Shaping a helical minibinder against a YbaB/EbfC family protein

A long, leucine-rich helical surface bordered by acidic side chains poses a double chemical problem: a binder must cover the nonpolar groups while leaving the charges either paired or exposed to water. Such a site occurs on the target studied here, a YbaB/EbfC family nucleoid-associated protein from Actinomycetes.

The target sequence was: MATFETPFDLDRMLSESEQALRRLNEATAELESVVGEGQAADGTIRASVDQGGRLREITLDPRAMRNDSQTLGELVTAAVQVAQDDAAQQVQALLTSTLGDDIGNPLDLSTMQAQFQAAEDAFSRALAGHSDNLDRLGRDR

The starting design, a minibinder of 65 residues in two helices, was: SSLKYLIILNLVSKEALKIADIFEKLAKSGKDSEKLFKRVKKVFKEAFSLFKRVKKKILKKLKNS

Predicted structure:
């Protein structure tokens, strides 16, 4: 039995694209909410960072203050670095699950705008063609 | 950095191209399926909306840098 492209096949292909857009929308939101966490000194020193690695918070249990100042500084630094690694790992996992494979470069905003403009142009041509077909068939009644 | 958002923009642009291709195929089929045409237009508008939102986040990060 031969297979043909039918409205059902196009509907399924469109559903696949719609699902991909939902995953991309979810990935965008999840990227904004990434918080990397790290700790040192048995959890008495904790740090959190955002998806870009900017420090959000450092929390010191009172027992952390038993360390001398040099050691405390080293432990805080370690906690922050663990948090930054954690954020990077979460972002990488997000992108891997969304992308499937790595995307080659170059990526820049003007290139992405040009790519989307090409999609808009193609869509507009298809829309115009569809409207012309309706006019031919409809003929004012 | 903005690289992560640029990856998302690239993927949104690729989906938009697929949707435009679907629309072209639907128009060429000659089938009178207004329900599917309306849905194609809706899904493309969703791609456009997402593209604009992510672009805004990129521009905001560049402005704040």
């Amino acid at each position: 039995m031969a297979t043909f492209e039918t409205p059902f096949d196009l509907d399924r292909m469109l559903s696949e694209s719609e699902q991909a857009l939902r995953r991309l929308n979810e990935a965008t939101a999840e990227l904004e909410s990434v918080v990397g966490e790290g700790q040192a000194a048995d959890g008495t020193i904790r740090a959190s960072v955002d998806q870009g690695g900017r420090l959000r918070e450092i929390t010191l249990d009172p027992r952390a203050m038993r360390n001398d100042s040099q050691t405390l500084g080293e432990l805080v630094t370690a906690a922050v670095q663990v948090a930054q690694d954690d954020a990077a790992q979460q972002v990488q996992a997000l992108l891997t699950s969304t992308l499937g494979d790595d995307i080659g470069n170059p990526l820049d905003l003007s290139t992405m705008q040009a790519q989307f403009q090409a999609a808009e142009d193609a869509f507009s041509r298809a829309l115009a063609g569809h409207s012309d077909n309706l006019d031919r068939l409809g003929r004012d009644r | 950095s903005s690289l992560k958002y640029l990856i998302i923009l690239n993927l949104v642009s690729k989906e938009a191209l697929k949707i435009a291709d679907i629309f072209e195929k639907l128009a060429k089929s000659g089938k009178d399926s207004e329900k599917l045409f309306k849905r194609v237009k809706k899904v493309f508008k969703e791609a456009f909306s997402l593209f604009k939102r992510v672009k805004k986040k990129i521009l905001k990060k560049l402005k704040n840098s």

All structures, and the effect of every change, were inferred from computational predictions rather than measured. Each variant was made from the best design so far and compared with it.

The first variant, Leu9Val/Val12Pro/Leu26Ile, altered first-helix residues that lay against target Met112, Leu24 and Leu10, respectively. It ranked far lower, and no reliable complex was predicted. Proline lacks the backbone amide hydrogen that a helix needs, making it the likeliest cause, although it was not tested alone.

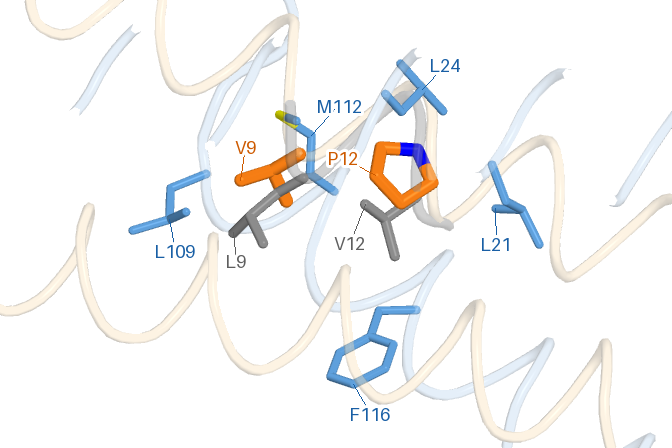
Val12Pro and Leu9Val near target Leu24 and Met112, with old side chains in gray, new ones in orange and target residues in blue. The close-ups each come from a single predicted structure, whose polar contacts are dashed; the text goes by what most predictions agree on, which may be fewer bonds.

In Ser13Lys/Lys25Tyr/Phe37Ser, the original serine had touched target Gln115 and Phe116, the lysine target Leu10, and the phenylalanine target His130. Computed binding went down. Each position kept its partners, with binder Lys13 and Ser37 forming hydrogen bonds, but contact with target Leu107 and Asp108 diminished. A hydrogen bond may have been poor compensation for an aromatic ring against the histidine.

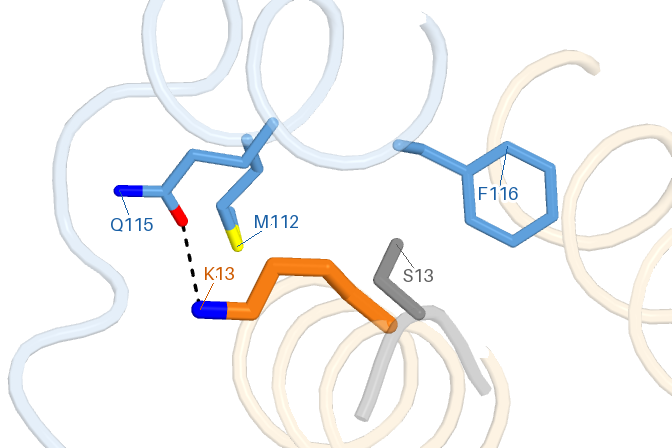
Ser13Lys beside target Met112, Gln115 and Phe116.

Lys25Arg/Lys31Arg/Arg39Val replaced lysines resting on target Leu10 and Pro7, and an arginine that formed salt bridges with target Asp11 and Glu18, hydrogen-bonded to Ser15 and touched Leu14. The variant came out far behind in the prediction, with no dependable placement. Since both lysine changes preserved charge, losing the arginine's polar network was the more plausible explanation.

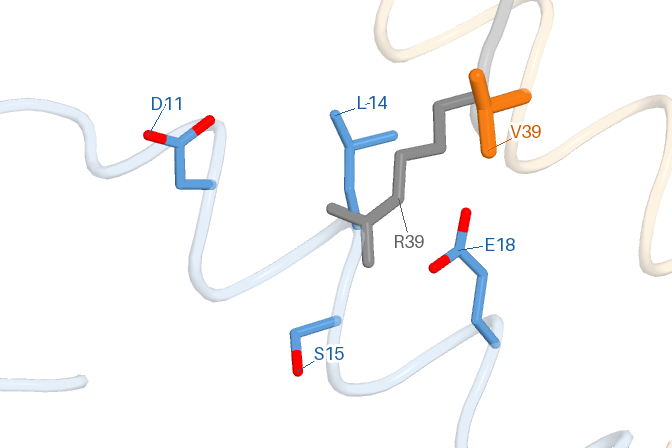
Arg39Val among target Asp11, Leu14, Ser15 and Glu18.

Glu15Leu/Glu24Tyr/Arg39His changed the same arginine, along with binder Glu15, which hydrogen-bonded to target Ser17 and touched Ala20 and Leu21, and binder Glu24, which grazed target Ala126. By the model it was far less likely to bind, and its position was uncertain. Histidine, shorter and mostly neutral, probably could not replace arginine, while leucine could not supply glutamate's hydrogen bond.

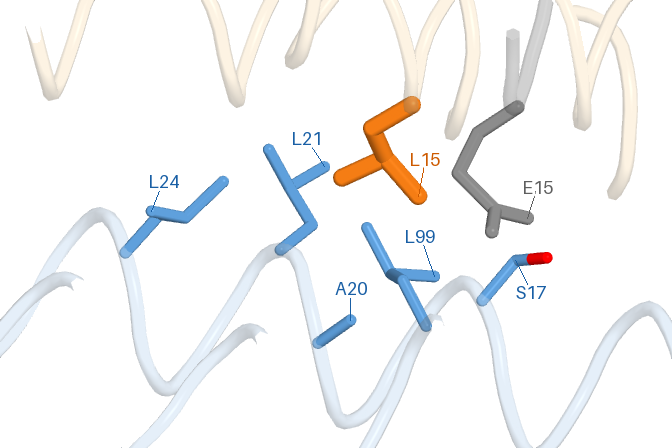
Glu15Leu facing target Ser17, Ala20 and Leu21.

Lys4Ala shortened a side chain lying among target Leu31, Val91 and Leu95. It was predicted to bind better and was carried forward. Alanine retained only the contact with target Leu31, while binder Ile8 reached target Ala27 and binder Leu6 loosened its contacts. The gain probably came from removing a charge from nonpolar surroundings, where shedding water is costly.

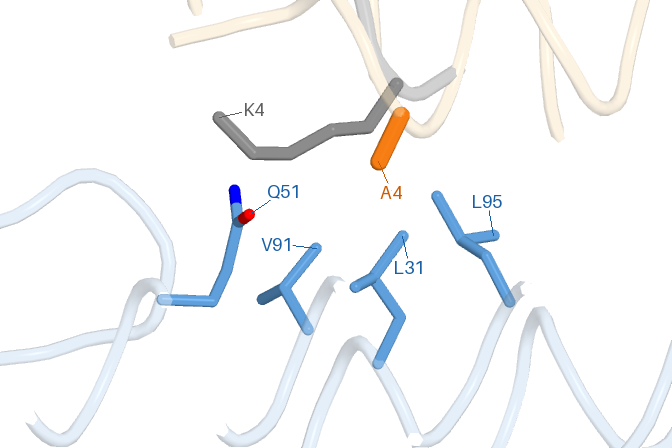
Lys4Ala near target Leu31, Val91 and Leu95.

Leu6Lys/Glu15Gln/Val43Thr involved a leucine now skimming the target around Pro106, the glutamate bonded to target Ser17, and a valine against target Leu14 and Glu18. Its rank was about the same. Lysine met target Pro106 and Met112, and threonine hydrogen-bonded to target Glu18. Glutamine preserved the bond to the serine, suggesting that this position did not require a charge.

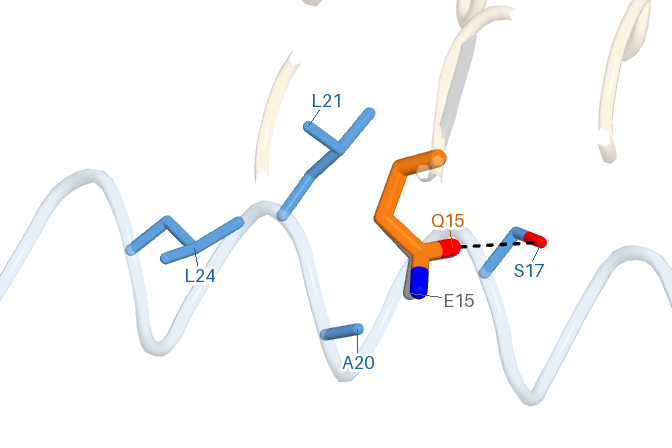
Glu15Gln with target Ser17, Ala20 and Leu21.

Tyr5Phe removed the hydroxyl from a ring resting on target Leu31. Computed binding hardly moved. Phenylalanine kept that contact and also touched target Glu32 and Gln51, so the hydroxyl appeared dispensable.

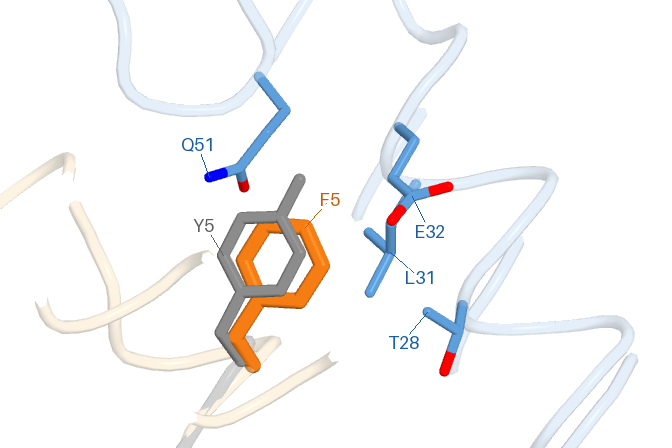
Tyr5Phe beside target Leu31, Glu32 and Gln51.

In Leu11Ala/Ala27Thr/Lys61Leu, the old leucine had contacted target Leu24 and Ile103, the alanine target His130, and the lysine, faintly, target Asp50 and Gln51. This variant came out ahead in the prediction, and all three changes joined Lys4Ala in the best design so far. Binder Thr27 lay against target Ala126 and His130 and made a backbone hydrogen bond to target Asn133. Binder Ala11 still touched target Leu24, while binder Leu61 remained marginal. Threonine's added contacts or a closer fit around alanine could explain the gain, but neither was isolated.

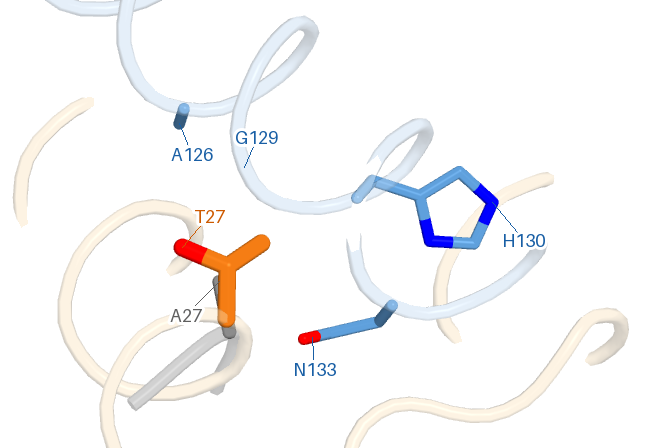
Ala27Thr near target Ala126, His130 and Asn133.

Ile7Leu rearranged a side chain nestled against target Leu95, Ile103 and Pro106. The prediction was essentially unchanged. Leucine kept only target Ile103, but binder Ala4 picked up target Leu95, perhaps offsetting the loss.

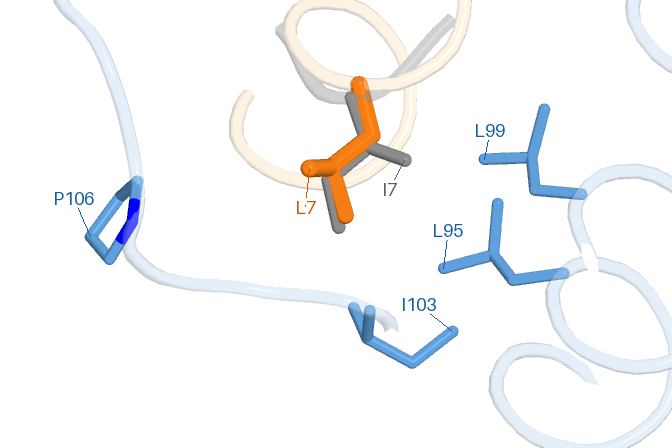
Ile7Leu among target Leu95, Ile103 and Pro106.

Val43Leu/Glu46Tyr/Leu59Ser replaced the valine on target Leu14 and Glu18, a glutamate close to that same acidic residue, and a leucine on target Leu109. It ranked about level. Binder Leu43 touched target Glu18 and Leu21, and binder Tyr46 met target Leu21 and Arg22, whereas serine scarcely reached its partner. Gains and losses may have cancelled.

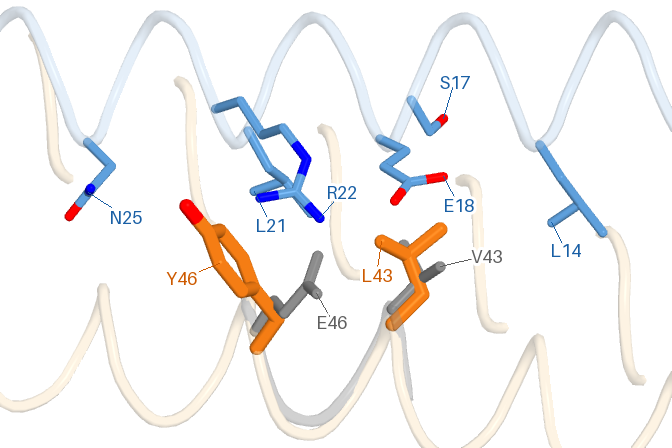
Val43Leu and Glu46Tyr opposite target Glu18, Leu21 and Arg22.

Phe23Met exchanged a ring surrounded by target Phe123, Ala126, Leu127 and His130 for a flexible chain. Predicted binding held steady. Methionine kept the first two partners, and new polar contacts nearby, including a salt bridge from binder Asp32 to target Arg139, may have compensated.

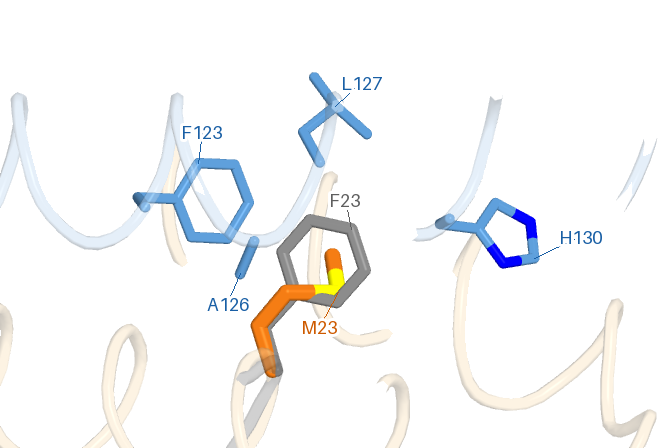
Phe23Met with target Phe123, Ala126, Leu127 and His130.

Ser33Lys/Ala47Gly/Val54Leu changed a loop serine with no stable partner, an alanine on target Leu21 and a valine on target Thr28. The model found it about as likely to bind. Lysine stayed free, glycine made only slight contact, and leucine kept target Thr28, suggesting some tolerance of size along the second helix.

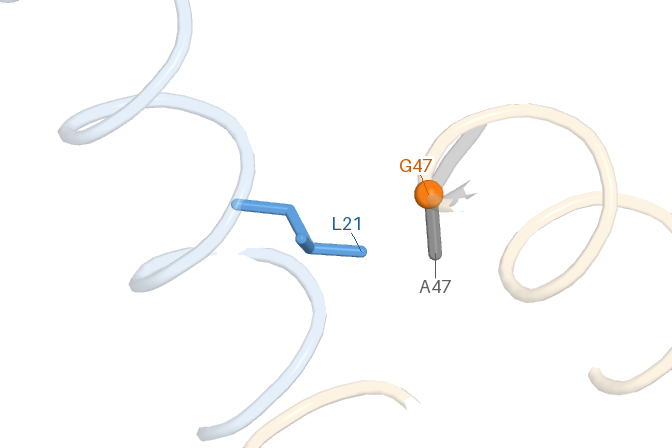
Ala47Gly opposite target Leu21.

Ser13Asp placed an acid where serine had touched target Gln115. The ranking barely shifted. Aspartate contacted target Met112, Gln115 and Phe116, none of which offered a complementary charge, possibly explaining why more contact brought no benefit.

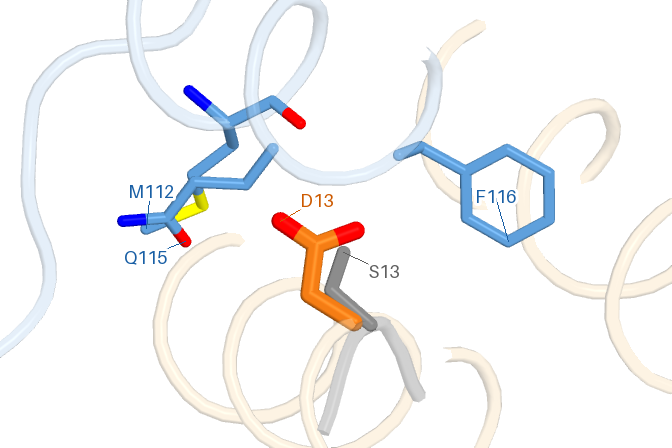
Ser13Asp beside target Met112, Gln115 and Phe116.

Ile7Glu introduced a charge at the isoleucine contacting target Leu95, Ile103 and Pro106. Computed binding stayed much the same. Glutamate lay against target Ile103 and Leu107 and hydrogen-bonded to the backbone of Gly104, so this target loop seemed able to accommodate a polar group.

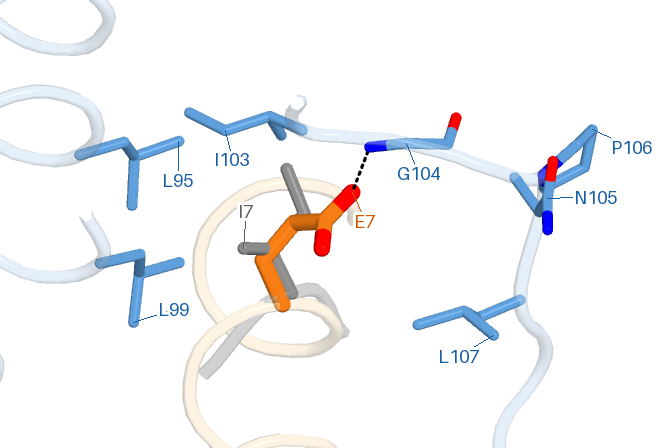
Ile7Glu near target Ile103, Gly104 and Leu107.

Glu46Asp shortened the acid lying near target Glu18. It came out level in the prediction. Aspartate made no lasting contact, implying that the repulsion it relieved had been minor.

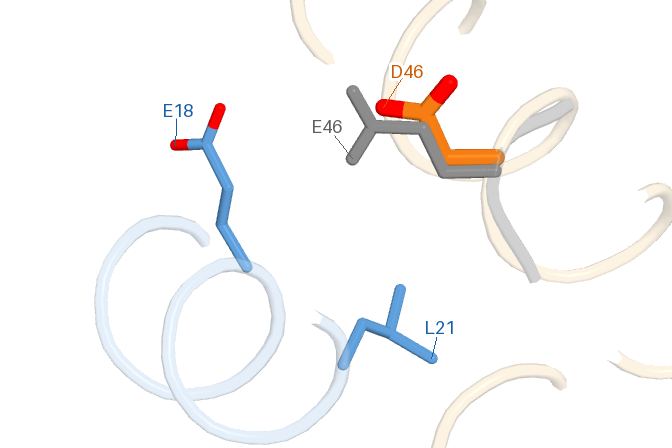
Glu46Asp with target Glu18 and Leu21.

Glu34Ser trimmed a residue that only brushed target His130 and Leu134. Modelled binding was similar. Serine had no consistent partner, as might be expected at a peripheral position.

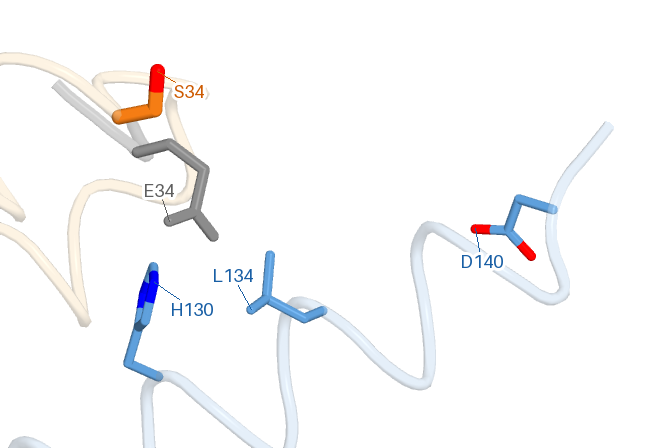
Glu34Ser near target His130 and Leu134.

Lys14Arg altered a lysine in slight contact with target Gln115. It ranked about equally. Arginine formed a salt bridge with target Asp102 and hydrogen-bonded to its backbone, contacts that did not explain the flat result.

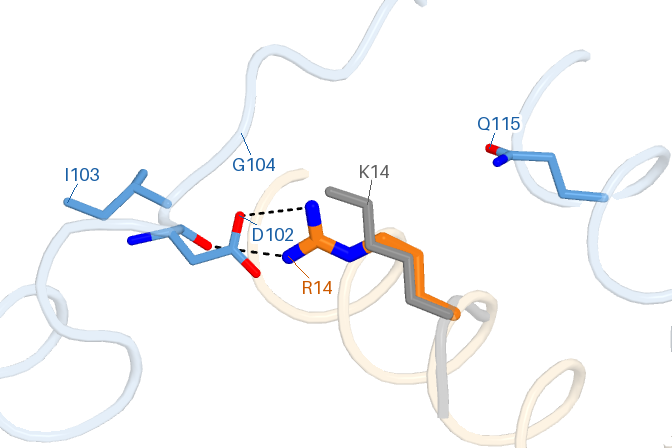
Lys14Arg beside target Asp102 and Gln115.

Ile7Leu/Phe37Leu/Arg53Lys changed the isoleucine on target Leu95, Ile103 and Pro106, a phenylalanine on target Leu127 and His130, and an arginine that bonded to target Asn25 and touched Thr28. Predicted binding showed little difference. Binder Leu7 made only glancing contacts, but binder Leu37 kept target His130 and lysine kept the hydrogen bond, which apparently sufficed.

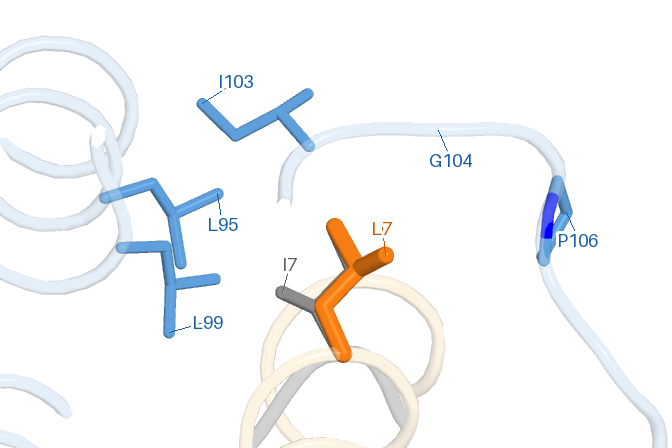
Ile7Leu with target Leu95, Leu99 and Gly104.

Ala11Ile/Ser13His/Glu34Tyr enlarged the alanine on target Leu24, the serine on target Gln115 and the glutamate grazing target His130 and Leu134. Computed binding fell sharply. Isoleucine added target Leu99, histidine bonded to target Gln115 and touched Met112, and tyrosine met target Leu134. However, binder Ile7 lost target Leu95 and Pro106, and binder Asn10 lost target Met112. Added bulk may have displaced the first helix, though no single change could be blamed.

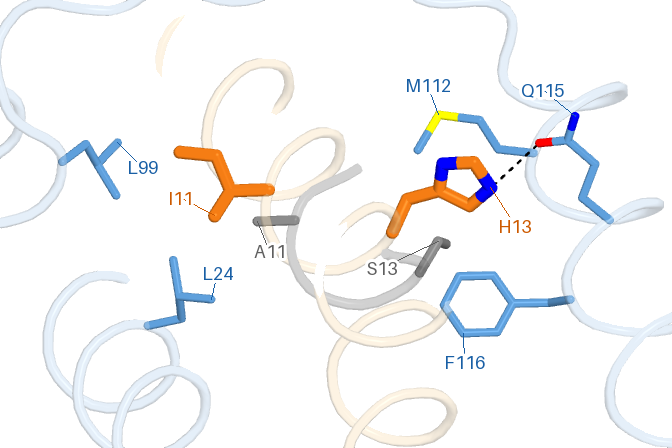
Ser13His and Ala11Ile among target Leu24, Leu99, Met112 and Gln115.

The best design overall carried Lys4Ala/Leu11Ala/Ala27Thr/Lys61Leu. It ranked higher than the start, with a confidently predicted interface, and its sequence was: SSLAYLIILNAVSKEALKIADIFEKLTKSGKDSEKLFKRVKKVFKEAFSLFKRVKKKILKLLKNS

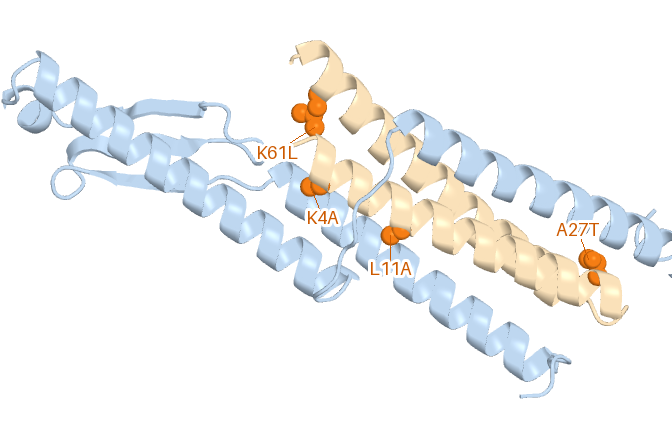
The final complex, with the target in pale blue, the binder in pale orange and the changed side chains as orange spheres.

Taken together, the predictions favored a broad nonpolar face with polar partners along its border. Binder Val12, Ile19, Ile22 and Leu50 covered the target helix bearing Leu10, Leu14 and Leu24, while binder Phe23, Phe44, Phe48 and Phe51 covered the target helix bearing Phe116 and Phe123. The clearest preference was for small, uncharged alanine over lysine at binder position 4. Alanine at 11 and threonine at 27 were favored as part of a combination. Combined changes also supported keeping arginine at 39, opposite target Asp11 and Glu18, a hydrogen-bonding residue at binder position 15, and a sizeable nonpolar residue at 37.

The predictions argued against proline within the first helix and against enlarging binder positions 11 and 13 together, although these changes were never isolated. Binder positions 5, 7, 14, 23, 34 and 46 each tolerated a substitution without predicted gain, so an extra contact, even a salt bridge, was not by itself a reason to expect better binding.